The target, a DUF4240 domain-containing protein: MFKNSFWGILKKGDWNNENEDQVFEPILQFLIDHNDKYIFDFHDLMSEFLYQLDRKEILEHSIHQNQVSDEDFLNQRAYVLTNGNKYYHDIISLIKPMDGELKCPKLLTLPAKAWSLKNKKPIEKYPHTPKYNIKTKSNTKYW

The starting minibinder, 78 residues: MTPEEEVAQGEAALRAEGYPEEDSLDRLLLYILDKMYELRQAGLEDSEDYKFYSSAGERARARLRKVEDRLEREEEEQ

The site is mostly helical, with the target's H89, I92 and S93 flanked by charged residues, including K3, K11, E57, K86 and K141. The binder meets it with its second and third helices. All structures and binding changes here come from computation, and none was observed in an experiment.

Trial 1 makes D26→E in helix 2 with A60→V and R65→Y in helix 3, and is predicted to bind more tightly than the start. R65 puts a positive charge beside the target's K86, whereas Y65 rests against K86 and H89 and hydrogen bonds to D90. The binder's D69 also gains a salt bridge to K86. E26 trades a hydrogen bond to target H89 for a salt bridge to K3, and position 60 makes no lasting contact either way. Relief of charge repulsion plausibly helps, though the replacements are not separated. This becomes the running best.

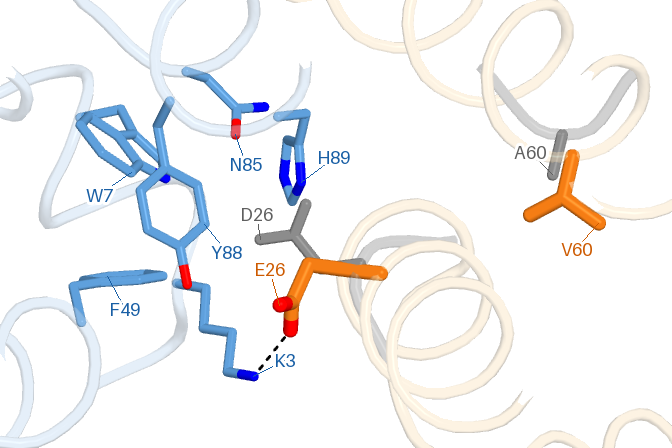
D26→E and A60→V, with target K3, Y88 and H89 shown; old side chains are gray, new ones orange and target residues blue. Dashes in these pictures mark polar contacts in a single prediction; the description keeps to bonds found in a majority of the models.

Trial 2 tries L64→F in helix 3, and computed binding stays about level. Both side chains lie against the target's H89, so the ring seems to add little. L64 stays.

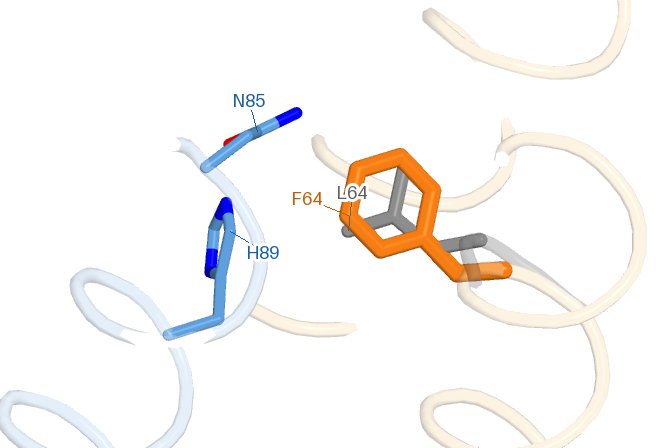
L64→F with target N85 and H89.

Trial 3 combines E22→F and D23→L in helix 2 with L64→V, and is predicted to bind more weakly. F22 reaches target W7 but gives up the hydrogen bond to N85, L23 loses the salt bridge to target K3, and the shorter V64 hardly reaches H89. Lost polar pairing, looser packing or both could be responsible. None is kept.

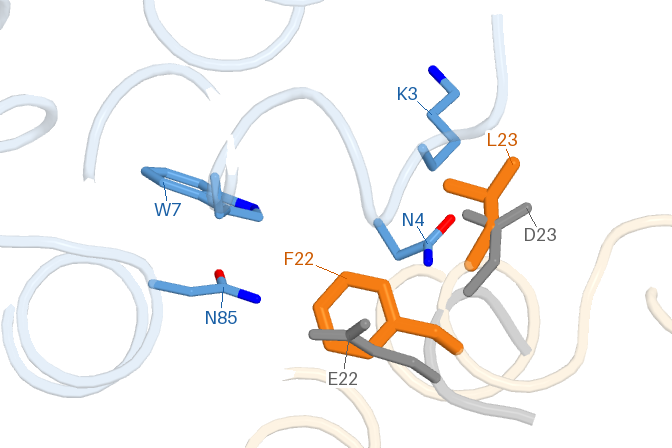
E22→F and D23→L with target K3, N4, W7 and N85.

In trial 4, L33→Y in helix 2 and E72→Y in helix 3 leave predicted binding essentially unchanged. Y33 keeps leucine's contacts with target I92 and S93 and adds a hydrogen bond to H89, while Y72 touches target K11 without the former salt bridge. Gain and loss may cancel, and the running best stands.

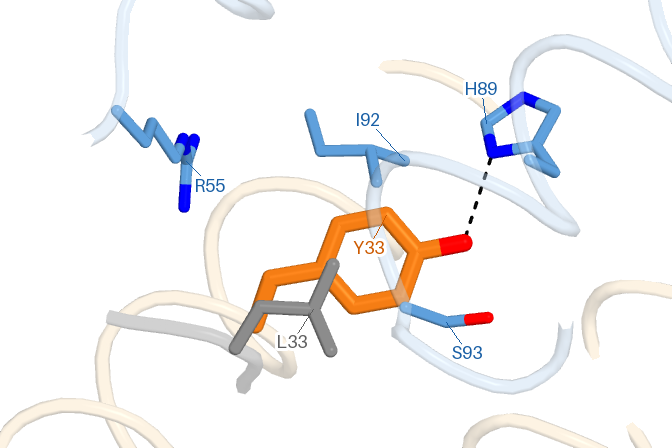
L33→Y with target R55, H89, I92 and S93.

Trial 5 puts L29→F, L33→E and R40→D into helix 2, and by the model the design is far less likely to bind. It cannot be placed reliably, so its contacts are unknown. In the running best, which is retained, L29 meets target H89, L33 covers I92 and S93, and R40 pairs with E57. Burying a carboxylate or pointing one at E57 could be costly, as could crowding H89.

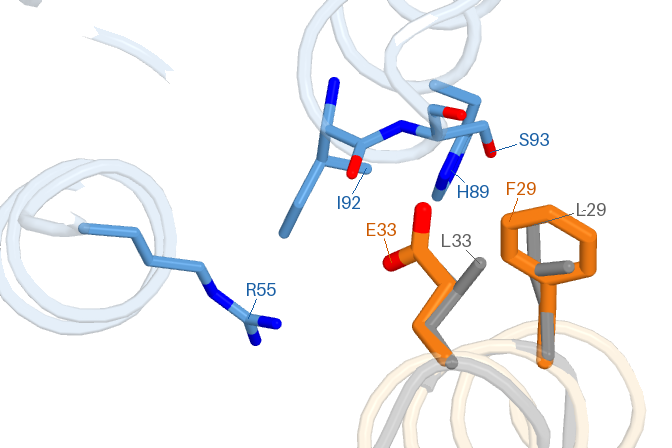
L33→E and L29→F, overlaid on the earlier design's pose, with target R55, H89, I92 and S93.

Trial 6, E26→Y, makes no appreciable difference to computed binding. The tyrosine gives up the salt bridge to target K3 but reaches F49 and hydrogen bonds to Y88, while the binder's L29 loses touch with H89. It looks like an even exchange, and E26 stays.

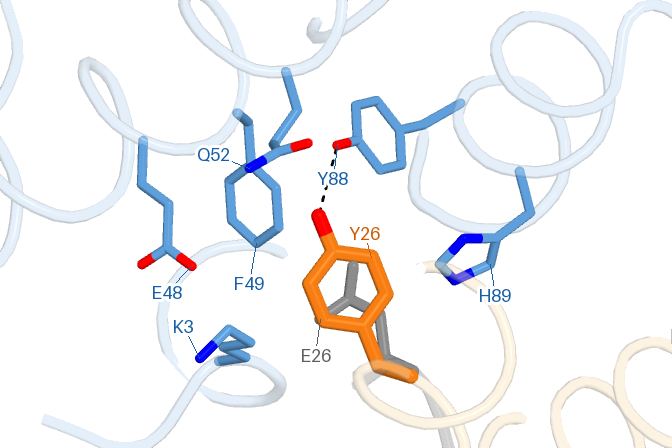
E26→Y with target K3, F49, Y88 and H89.

With Y65→E, trial 7 is predicted to bind about as tightly as the running best. Glutamate replaces tyrosine's hydrogen bonds with a salt bridge to target K86, and the binder's D69 loses its own. Since such different side chains serve equally, removing arginine may have mattered more in trial 1 than adding a ring. Y65 is retained.

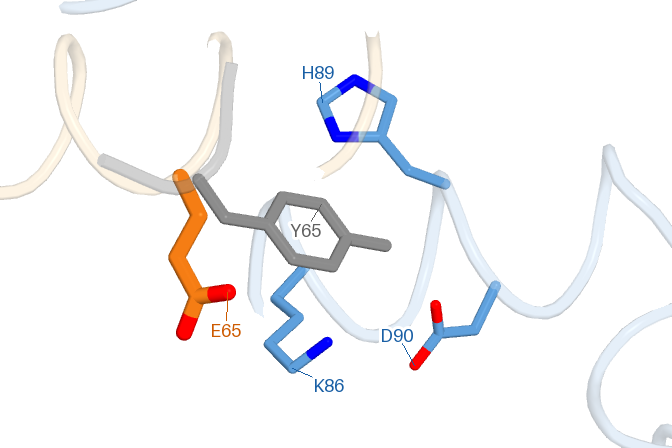
Y65→E with target K86, H89 and D90.

Trial 8 brings Y37→E in helix 2 together with R61→Q and E72→Q in helix 3, and computed binding drops steeply. No trustworthy complex emerges, leaving only the old contacts as clues. Y37 lies against target E57 and Y142 and bonds to the K141 backbone, R61 engages S93 and I95, and E72 pairs with K11. An acid at 37 might also repel E57. The set is dropped.

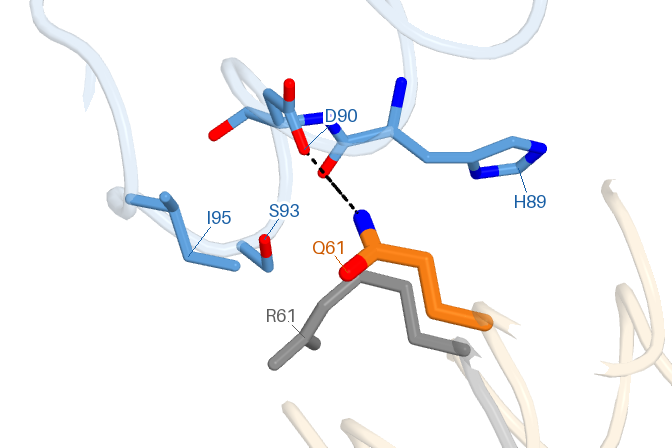
R61→Q with target H89, D90, S93 and I95.

Trial 9 makes L30→Q in helix 2, and the design is predicted to bind more weakly. Glutamine keeps leucine's contact with target Q52 and even adds a hydrogen bond to it. A likely explanation is that this bond does not repay the cost of stripping water from an amide. L30 stays.

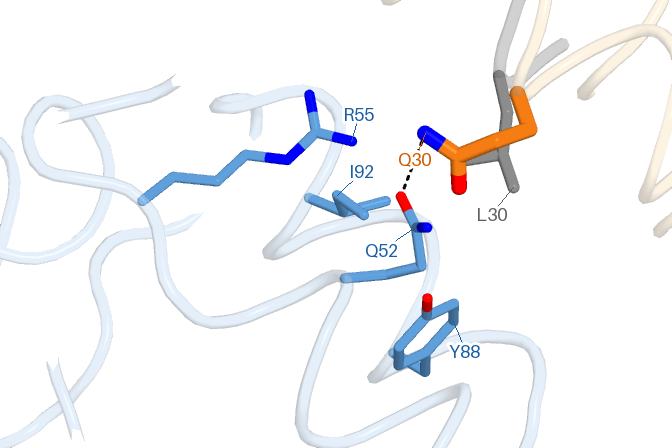
L30→Q with target Q52, R55, Y88 and I92.

Trial 10 pairs P20→W, in the loop before helix 2, with L33→T, and computed binding goes far down. W20 touches target F2 as proline does, but the short threonine only grazes R55, I92 and S93. The salt bridge from binder E38 to target K141 also disappears. Poor filling at 33 is a reasonable suspect, although losing proline may alter the loop. Neither is kept.

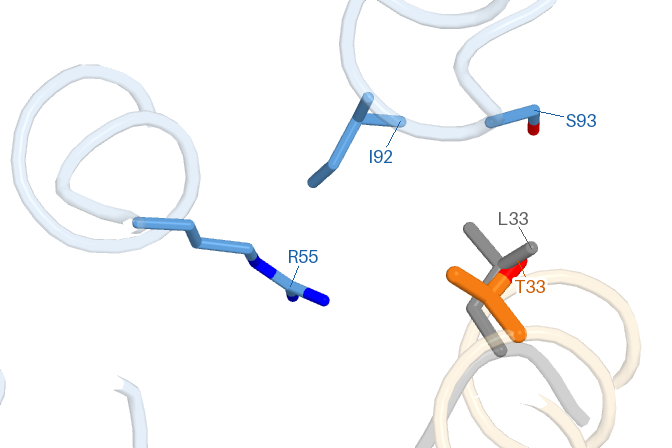
L33→T with target R55, I92 and S93.

Trial 11 introduces D23→H plus E68→D and L71→F in helix 3, making binding less likely by the model. H23 loses the salt bridge to target K3. The shorter D68 still bonds to target N85 but no longer reaches K11 or K86. F71 sits more fully against target N4, apparently without making up the difference, and the running best stands.

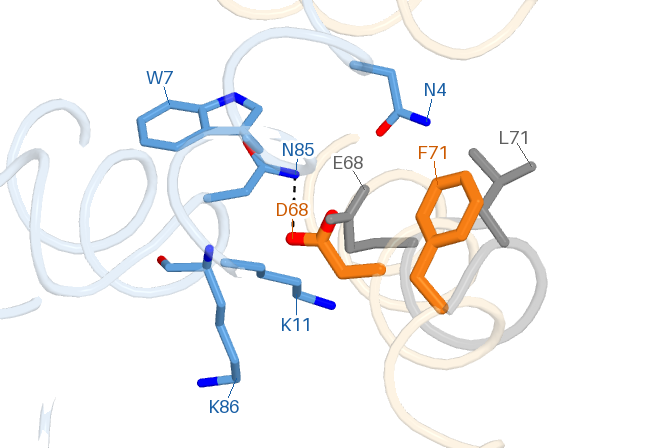
E68→D and L71→F with target N4, K11, N85 and K86.

In trial 12, E22→K and L33→K give a design predicted to bind much more weakly, with no dependable placement on the target. E22 normally hydrogen bonds to target N85, and L33 covers I92 and S93. Lysines would add positive charge facing a lysine-rich site, and the one at 33 might be partly buried. Both are discarded.

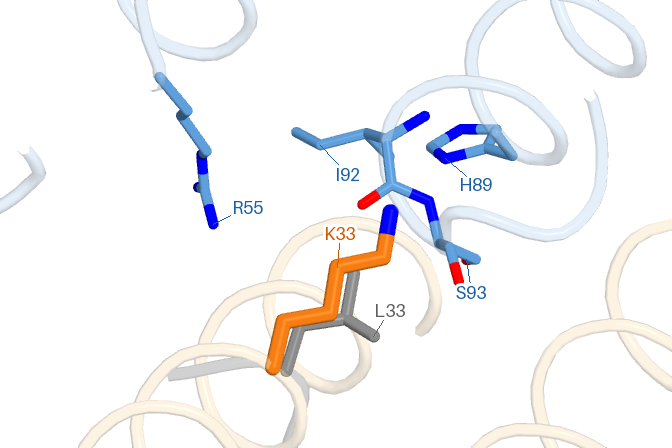
L33→K, overlaid on the earlier design's pose, with target R55, H89, I92 and S93.

Trial 13 makes E68→I, and computed binding goes up. Isoleucine gives up a salt bridge to target K11 and a hydrogen bond to N85, yet still nestles against N85 and K86. It may suit the nonpolar parts of those residues while avoiding the cost of desolvating a charge. Elsewhere, binder E22 gains a hydrogen bond to the backbone of target N4. This is the new running best.

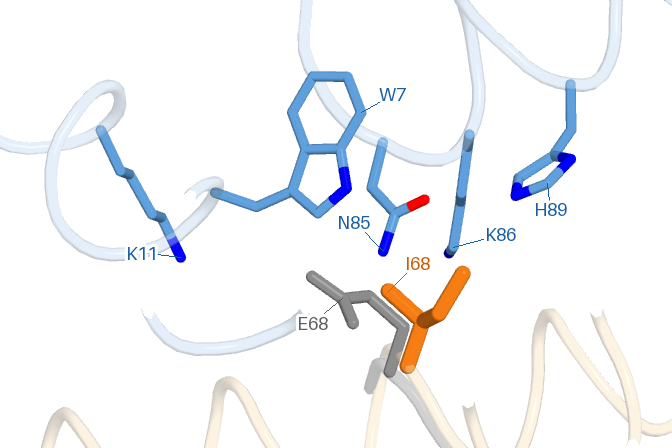
E68→I with target K11, N85 and K86.

Trial 14 tries R61→M with E72→R, and predicted binding weakens. M61 touches target H89 and I95 but lacks arginine's hydrogen bond to S93. R72 turns a salt bridge with target K11 into a like-charge encounter with K11 and K86. Either could contribute, and neither is carried forward.

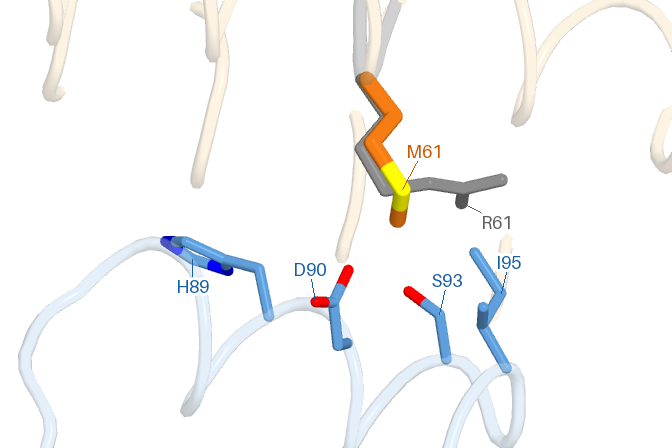
R61→M with target H89, D90, S93 and I95.

With R40→Y and I68→H, trial 15 is much less likely to bind, according to the model. Y40 only brushes target E57, where arginine forms a salt bridge, and the binder's Y37 and E38 lose their hold on target K141. H68 bonds to target N4 and touches W7 and N85 but leaves K86. Loosening that end of helix 2 may explain much of the fall, though the histidine cannot be cleared. Both are dropped.

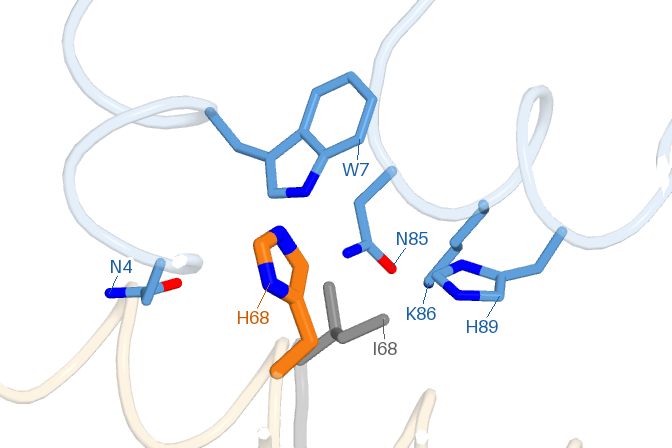
I68→H with target N4, W7, N85 and K86.

Trial 16 combines E6→F in helix 1 with E26→D, and is predicted to bind more tightly. D26 keeps the salt bridge to target K3 and recovers the hydrogen bond to H89, while the binder's L29 and L30 regain contact with H89 and Q52, respectively. The shorter acid may let helix 2 seat better. Position 6 has no persistent contact before or after, so the interface does not explain any part it plays. Both are kept.

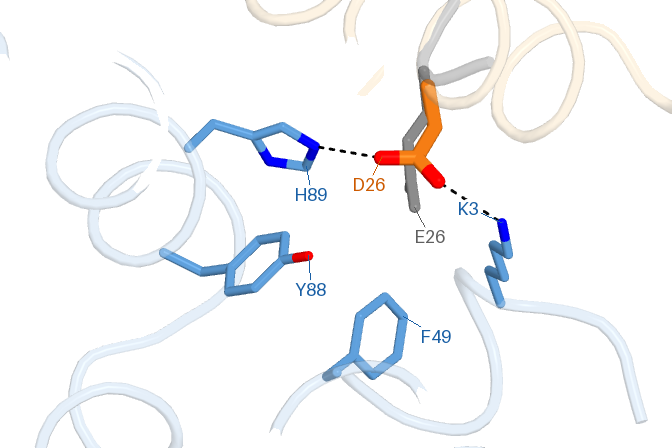
E26→D with target K3, F49, Y88 and H89.

That design is the best overall and is predicted to bind far more tightly than the start. It carries E6→F, A60→V, R65→Y and E68→I, with position 26 back at aspartate.

Final sequence: MTPEEFVAQGEAALRAEGYPEEDSLDRLLLYILDKMYELRQAGLEDSEDYKFYSSAGERVRARLYKVIDRLEREEEEQ

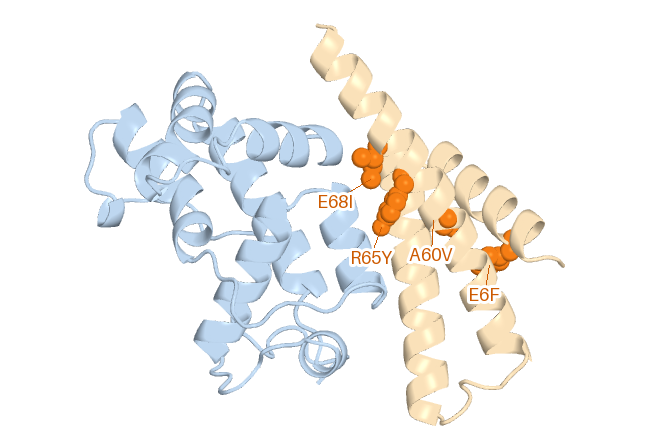
The final complex, with the target pale blue, the binder pale orange and side chains that differ from the start as orange spheres.

For this target, the predictions favor a nonpolar middle with matched charges around it. The binder's L29 and L64 meet target H89, L30 meets Q52, and L33 covers I92 and S93. Aromatics appear tolerated at 33 and 64, and isoleucine is preferred to glutamate at 68. Around these, binder acids face target lysines: D23 and D26 at K3, D34 and E38 at K141, D69 at K86, and E72 and E76 at K11. The binder's R40 pairs with E57, Y37 lies against K141 and Y142, and R61 bonds to S93, while position 65 accepts tyrosine or glutamate.

The predictions disfavor glutamine at 30. On the less certain evidence of combined replacements, they also disfavor short or charged side chains at 33, positive charges beside the target's lysines, and giving up the polar contacts at 22, 23, 37, 40 and 61.